Substitutions in an antibody Fv designed against Yersinia FtrA

The target was the transcriptional activator FtrA from Yersinia, possibly a single domain of it: MPVAKETHRDIAKLMERGRGTLGKNWTISQMAAELALSERTFLRRFSAATGQTPKIWLQHEKMHRAKVLLESDQMNITAIAEYCGFQTIEGFRDAFRQTIGITPAVYRRRFKYN

Starting Fv, numbered sequentially along each chain: VH: EVQLVESGGGLVQPGGSLRLSCAASGFTIDDKSMHWVRQAPGKGLEWVGWIDLEDDYTDYADSVKGRFTISADTSKNTAYLQMNSLRAEDTAVYYCARLMGPSGYWGQGTLVTVSS VL: DIQMTQSPSSLSASVGDRVTITCRASQDILEILAWYQQKPGKAPKLLIYSADILKSGVPSRFSGSGSGTDFTLTISSLQPEDFATYYCQQLYSNHITFGQGTKVEIK

Structure prediction before any mutation:
Amino acid sequence: MPVAKETHRDIAKLMERGRGTLGKNWTISQMAAELALSERTFLRRFSAATGQTPKIWLQHEKMHRAKVLLESDQMNITAIAEYCGFQTIEGFRDAFRQTIGITPAVYRRRFKYN
Amino acid sequence: EVQLVESGGGLVQPGGSLRLSCAASGFTIDDKSMHWVRQAPGKGLEWVGWIDLEDDYTDYADSVKGRFTISADTSKNTAYLQMNSLRAEDTAVYYCARLMGPSGYWGQGTLVTVSS
Amino acid sequence: DIQMTQSPSSLSASVGDRVTITCRASQDILEILAWYQQKPGKAPKLLIYSADILKSGVPSRFSGSGSGTDFTLTISSLQPEDFATYYCQQLYSNHITFGQGTKVEIK
Repeated sequence: MPVAKETHRDIAKLMERGRGTLGKNWTISQMAAELALSERTFLRRFSAATGQTPKIWLQHEKMHRAKVLLESDQMNITAIAEYCGFQTIEGFRDAFRQTIGITPAVYRRRFKYN
Repeated sequence: EVQLVESGGGLVQPGGSLRLSCAASGFTIDDKSMHWVRQAPGKGLEWVGWIDLEDDYTDYADSVKGRFTISADTSKNTAYLQMNSLRAEDTAVYYCARLMGPSGYWGQGTLVTVSS
Repeated sequence: DIQMTQSPSSLSASVGDRVTITCRASQDILEILAWYQQKPGKAPKLLIYSADILKSGVPSRFSGSGSGTDFTLTISSLQPEDFATYYCQQLYSNHITFGQGTKVEIK
């Protein structure tokens, strides 16, 4: 079944909860368990509903949140990484560079002086 | 095994200078943050300052600003705390630490005694 | 600088007691608060980060709660090894600050 209305609602609810708890280090296993699905079924249904993997989606949500916090210029970059659920500052920096194209420090500098 | 080892503590006279080292092992310090925290005998914890090695940004507690300088040498995987114009109230155990909660580590500290 | 005010400064408790320590920040720090335990002659040991996340290897009798300005560390059933000094710490701003500490003593 390529698209089920109940499946879309369940995925949408999980995504909303994930956005509210980015610091929680969600795993594929935990996401699947939340919906009472196997990991394989969860991955297939998530991709069908959203067009992306849960891992890629979660990383994009974390990067969106980080951009907003960097723009405020009030939070320590290490604190932003922790708030966004990263285990290390280097992991945060790598993910931010891969997604945004520049480091968090460079991003903050450019925003501040624009 | 991740480890932070402070060294360079000792007895110094008021007005003197001392440089502390924080040698890291089990990870590389390049592009990471490193903090110094001190604790006077029988007192609480006091943040001293930090360096963000991504851009070498430093900042310091007001009590040490202008007297202390934090630096690092990534080729030696070591951070430094240069302490100048030392005062009796700078007497403390000095820790280096990474303070990001999920990946935080503390050294065991090195004692600095400022006494005439 | 963000002021971190702990309460109480000290307390006496018996093994098995429920202990509660509070920490108030002078401004909103979201959930960017850590709790540390320190025993004499030792480096501080992280117990809780992000206000309520238990560090790996820390006993489940420790818990944290709060956000914004008001935070609480709870020890549900005090054990002999829990007699120590506890510190809260904000990492929200570049100027890191600690609470003044709470000494938990055996009654």

All structures were predicted, and every effect on binding was computed from them rather than measured.

The first design carried light E31N, in CDR-L1, and outperformed the starting Fv in silico. Light Glu31 had only grazed target Tyr83, and asparagine did the same, while neighbouring light Ile32 gained contact with target Glu82. Removing a negative charge near that glutamate may have helped, though the direct contacts explained little. This design became the template.

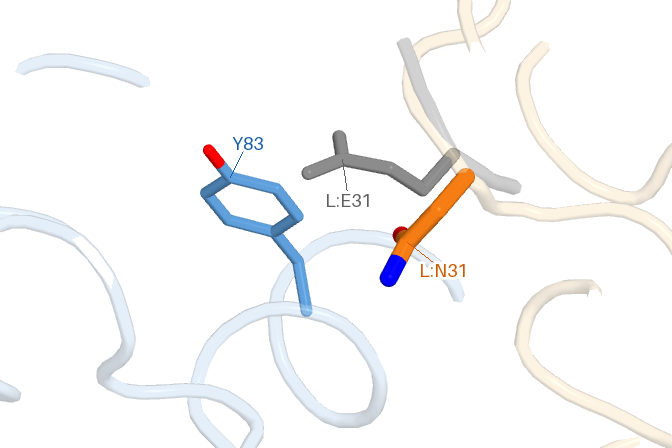
Light E31N beside target Tyr83, with the old side chain in gray, the new one in orange and target residues in blue. In every panel, a dashed line is a polar contact in that particular model; the text goes by what most predictions agree on, which may be fewer bonds.

With heavy P102I, in CDR-H3, predicted binding was sharply reduced. Heavy Pro102 had rested against target Glu82 and Gln87, whereas the isoleucine design could not be placed reliably on the target. Proline restricts the backbone, and may have held the loop in a shape that fitted this surface. The template was kept.

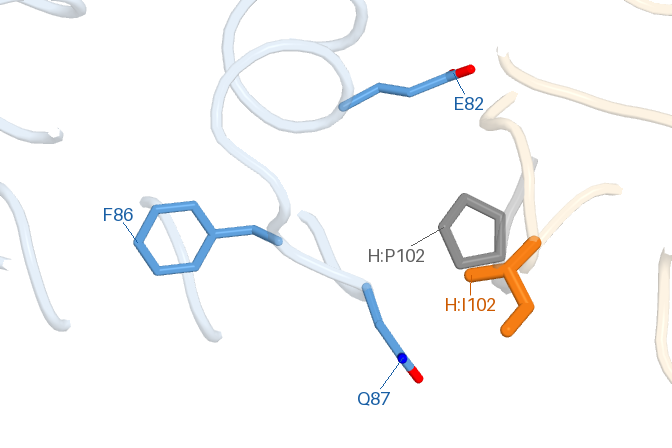
Heavy P102I with target Glu82, Phe86 and Gln87.

Heavy D31R, in CDR-H1, ranked better. Arginine kept the backbone hydrogen bond that aspartate had made to target Arg93 and added a salt bridge to Asp94 on the same helix. Light Asn31 also settled against target Tyr83, although heavy Glu54 lost its salt bridge to target Arg93 and its contacts with target Thr103. Pairing opposite charges at the target's Asp94 probably outweighed those losses. The substitution was carried forward.

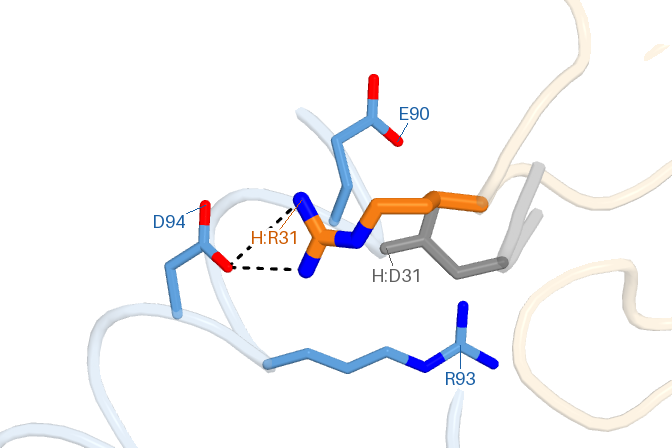
Heavy D31R with target Glu90, Arg93 and Asp94.

Heavy M100D, in CDR-H3, left predicted binding about unchanged. Methionine had nestled among target Thr78, Ala81, Glu82, Phe86, Gln87, Thr88 and Ile89, while the short, charged aspartate retained only Thr78. Heavy Gly101 and Pro102 also let go of target Glu82, and heavy Arg98 of target Glu90. Light Tyr92 reached target Gln74 and light Asn94 hydrogen-bonded to target Asn76, but these gains hardly explained why so much loss was tolerated. The template retained methionine.

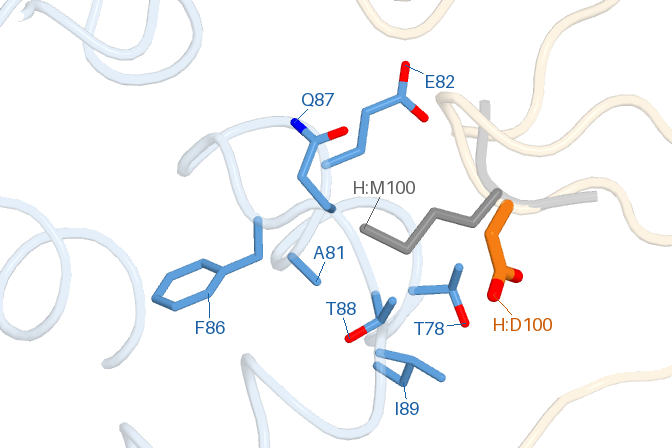
Heavy M100D among target Thr78, Ala81, Glu82, Phe86, Gln87, Thr88 and Ile89.

The design with light L91F, in CDR-L3, ranked level with the template. Like leucine, phenylalanine hydrogen-bonded to target Asn76 through its backbone, and it added contact with target Thr78 and Ala79. There was apparently room for a ring but little to gain from one, and it was not adopted.

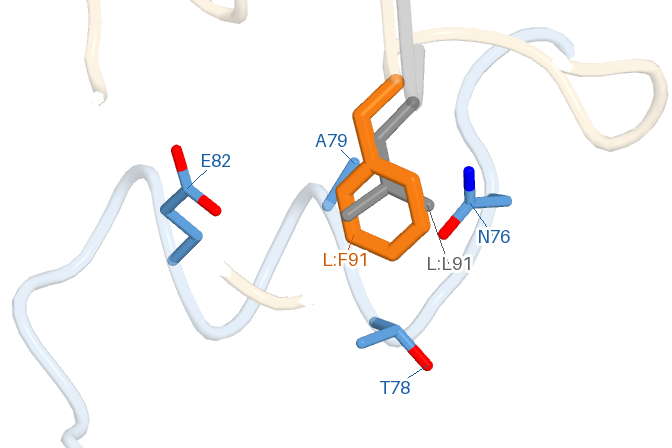
Light L91F with target Asn76, Thr78, Ala79 and Glu82.

Light N31F and light Y92E together underperformed badly in silico, yielding no dependable model of the complex. In the template, light Asn31 lay against target Tyr83, and light Tyr92, in CDR-L3, covered target Met75 and made backbone hydrogen bonds with target Asn76. A bulky ring at the first position or a charge beside the methionine could have been responsible. Both substitutions were dropped.

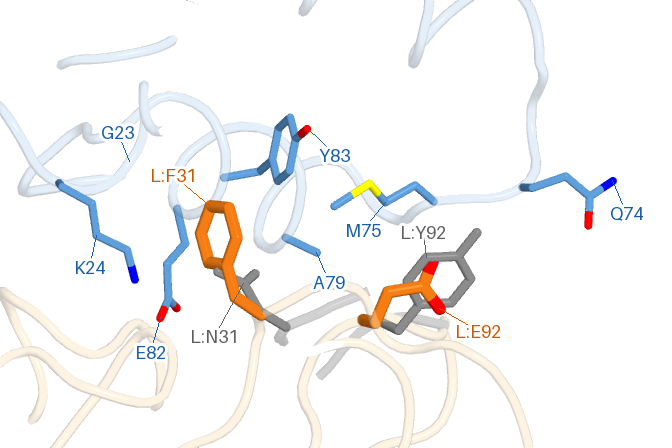
Light Y92E and N31F with target Gly23, Lys24, Gln74, Met75, Ala79, Glu82 and Tyr83.

Light I32A, in CDR-L1, was expected neither to help nor to hurt. Isoleucine had contacted target Met75, Ala79 and Tyr83, whereas alanine just brushed Ala79. Light Tyr49 and Leu91 picked up contacts with target Glu82 and Ala79, respectively, and heavy Glu54 regained target Arg93. These may have offset the smaller side chain, along with lost bonds to target Asn76 and Glu90. Isoleucine stayed in the template.

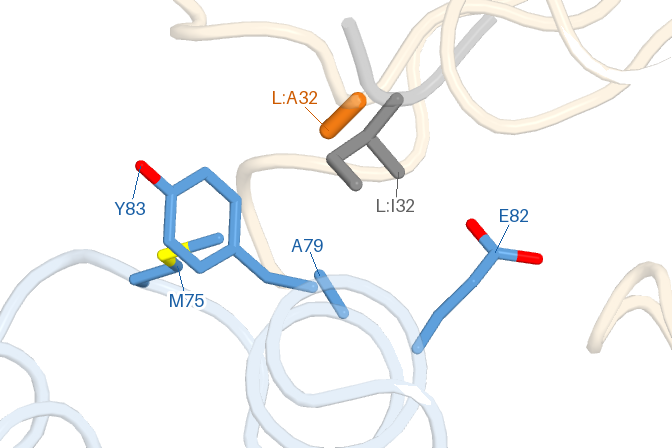
Light I32A with target Met75, Ala79, Glu82 and Tyr83.

Combining light N31D with light S50P, in CDR-L2, ranked far worse, and the prediction settled on no trustworthy arrangement. Light Asn31 had touched target Tyr83, and light Ser50 had hydrogen-bonded to target Glu82 through both backbone and side chain. Proline can donate neither bond, and aspartate restored a negative charge near that glutamate. Either could have done the damage, and neither was kept.

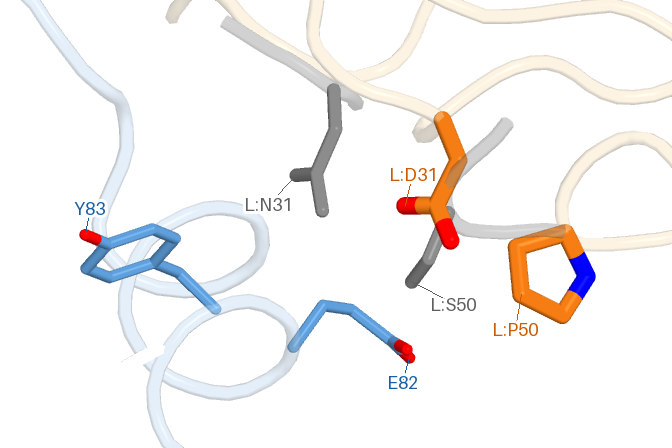
Light N31D and S50P with target Glu82 and Tyr83.

Predicted binding improved with heavy S33E, in CDR-H1, and light I53T, in CDR-L2. Heavy Ser33 had been at the fringe of target Ile89, and the glutamate sat close to target Glu90, normally an unfavorable pairing. Light Ile53 had skimmed target Gly23, while threonine made no consistent contact. Elsewhere, heavy Glu54 recovered its salt bridge to target Arg93, and light Tyr92 gained target Gln74. The benefit may therefore have been indirect, and could not be assigned to either substitution. Both entered the template.

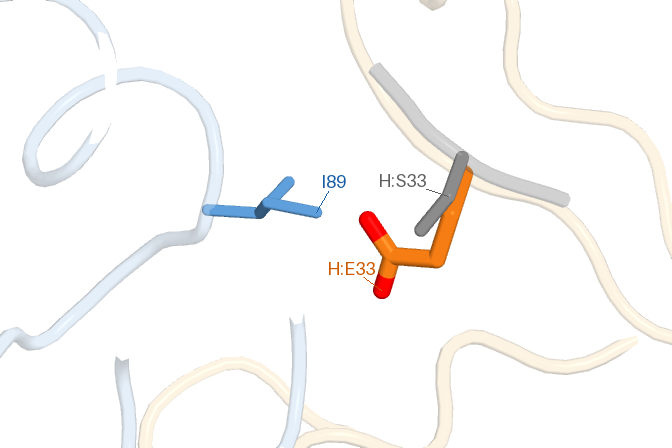
Heavy S33E beside target Ile89.

Light L91N made no appreciable difference in silico. Asparagine preserved leucine's backbone hydrogen bond to target Asn76 and added another through its side chain. With aliphatic, aromatic and polar residues ranking alike, this position seemed largely indifferent to its side chain. Leucine was retained.

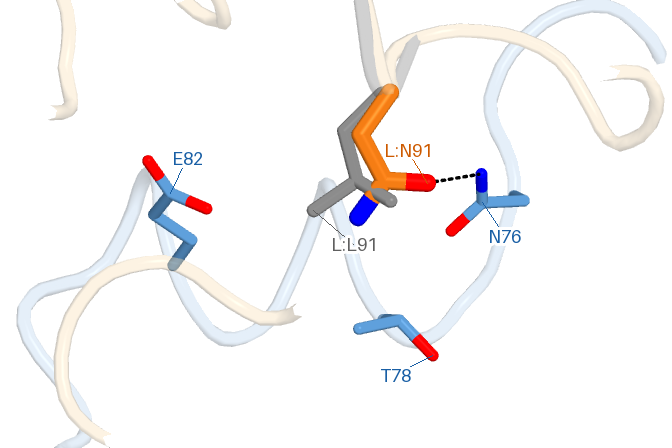
Light L91N with target Asn76, Thr78 and Glu82.

For heavy S103D, in CDR-H3, the ranking was again about the same. Serine's hydrogen bond to the backbone of target Gln87 gave way to contact with target Thr88 and a like charge near target Glu90, whose salt bridge with heavy Arg98 disappeared. A new salt bridge between light Asp52 and target Lys24 may have compensated. The template did not change.

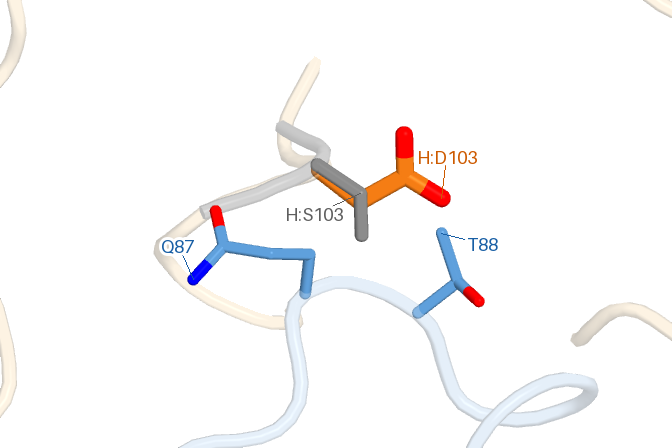
Heavy S103D with target Gln87 and Thr88.

Pairing heavy M100D with light N31R was expected to hurt severely. Heavy Met100 had filled the site between target Thr78 and Ile89, and light Asn31 had met target Tyr83, but the new design had no credible docked structure. The earlier tolerance of aspartate did not establish arginine as the cause, because the template had changed in between. The pair was discarded.

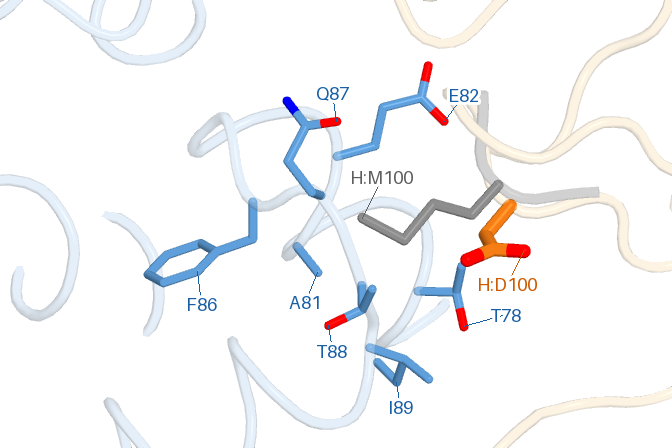
Heavy M100D with target Thr78, Ala81, Glu82, Phe86, Gln87, Thr88 and Ile89.

Light Y92G underperformed the template in silico. Tyrosine had lain across target Gln74 and Met75 and made backbone hydrogen bonds with target Asn76. Glycine had only marginal contact with target Gln74, Met75 and Ala79, and light Ile32 also slipped off Met75. The ring probably both covered the methionine and steadied the backbone pairing, a reading consistent with the earlier design containing Y92E. Tyrosine was kept.

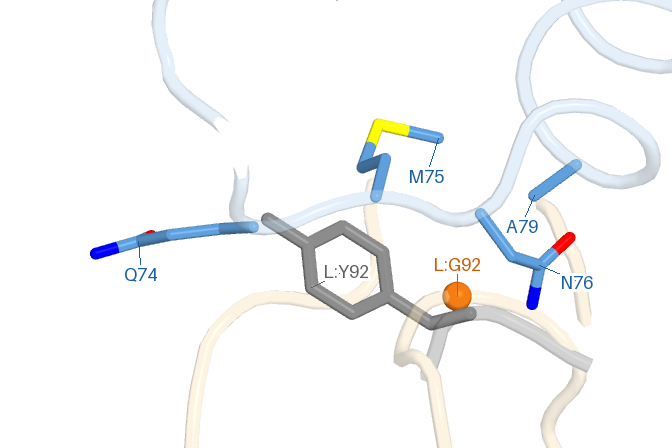
Light Y92G with target Gln74, Met75, Asn76 and Ala79.

Heavy M100D alone, now on the template containing heavy Glu33 and light Thr53, greatly reduced predicted binding. Methionine's extensive packing shrank to glancing contacts with target Thr78, Gln87, Thr88 and Ile89. As before, heavy Gly101 and Pro102 lost target Glu82, and heavy Arg98 lost target Glu90, although heavy Glu33 gained bonds to target Thr78 and Arg93. The cost of aspartate thus depended on the template. Perhaps a second added acid near the target's glutamates was too much, but the contacts did not settle this. Methionine remained.

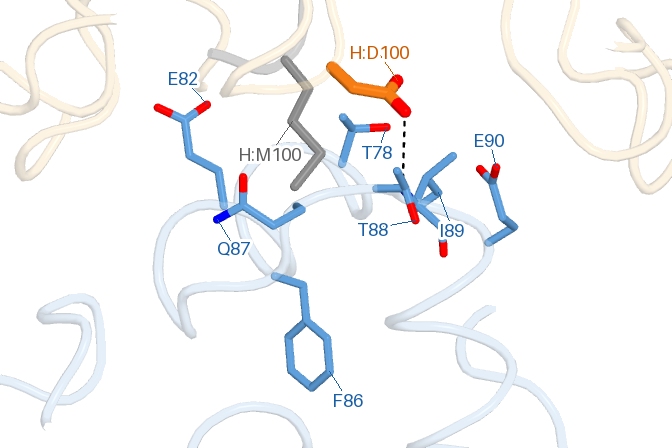
Heavy M100D with target Thr78, Glu82, Phe86, Gln87, Thr88, Ile89 and Glu90.

The design with heavy P102L and light L30I, in CDR-L1, ranked much worse. Heavy Leu102 kept proline's contact with target Gln87 but not with target Glu82, while light Ile30 touched target Met75 and Tyr83 as leucine had. Light Asn31 lost target Tyr83, light Ile32 lost target Met75, and heavy Glu54 lost its bridge to target Arg93. Given the P102I result, removing proline was the likelier cause, though a contribution from L30I could not be excluded. Neither was adopted.

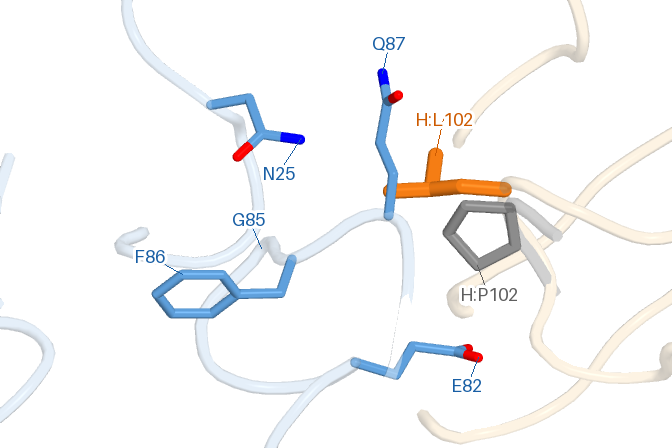
Heavy P102L with target Asn25, Glu82, Gly85, Phe86 and Gln87.

The best design overall carried heavy D31R and S33E with light E31N and I53T. It far outperformed the starting Fv in silico, and its interface was predicted with moderate confidence.

Its sequence was: VH: EVQLVESGGGLVQPGGSLRLSCAASGFTIDRKEMHWVRQAPGKGLEWVGWIDLEDDYTDYADSVKGRFTISADTSKNTAYLQMNSLRAEDTAVYYCARLMGPSGYWGQGTLVTVSS VL: DIQMTQSPSSLSASVGDRVTITCRASQDILNILAWYQQKPGKAPKLLIYSADTLKSGVPSRFSGSGSGTDFTLTISSLQPEDFATYYCQQLYSNHITFGQGTKVEIK

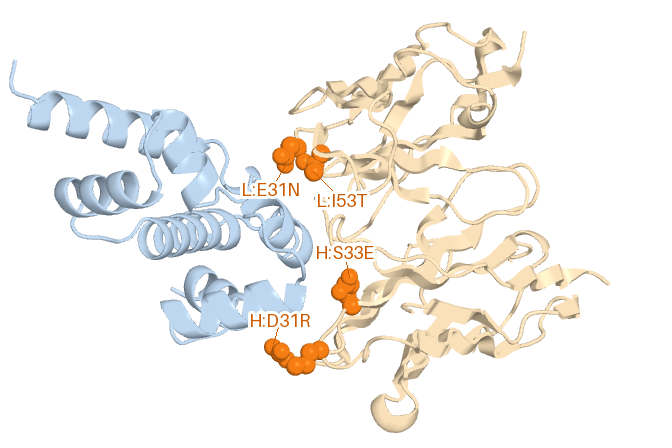
The final complex, with the target in pale blue, the binder in pale orange and side chains that differ from the start as orange spheres.

On the heavy chain, the predictions favored a long, nonpolar methionine at 100, filling the site lined by target Thr78, Ala81, Glu82 and Phe86 to Ile89, and proline at 102 against target Glu82 and Gln87. They also favored complementary charges along the adjoining helix: heavy Arg31 for target Asp94, supported by untested heavy Lys32 and Arg98 at target Glu90 and heavy Asp52 and Glu54 at target Arg93. Heavy Glu33 was accepted despite its proximity to target Glu90, but only alongside light Thr53.

On the light chain, they favored tyrosine at 92 over target Gln74 and Met75, with backbone hydrogen bonds to target Asn76, and neutral asparagine at 31 beside target Tyr83. A hydrogen-bond donor at light 50 appeared to suit target Glu82, though it was never changed alone. Light 32, light 91 and heavy 103 tolerated the alternatives tried without benefit. The changes to avoid, by these predictions, were replacing heavy Pro102, stripping the ring from light Tyr92, putting aspartate at heavy 100 in the best design and, less certainly, placing proline at light 50 or a bulky or charged residue at light 31.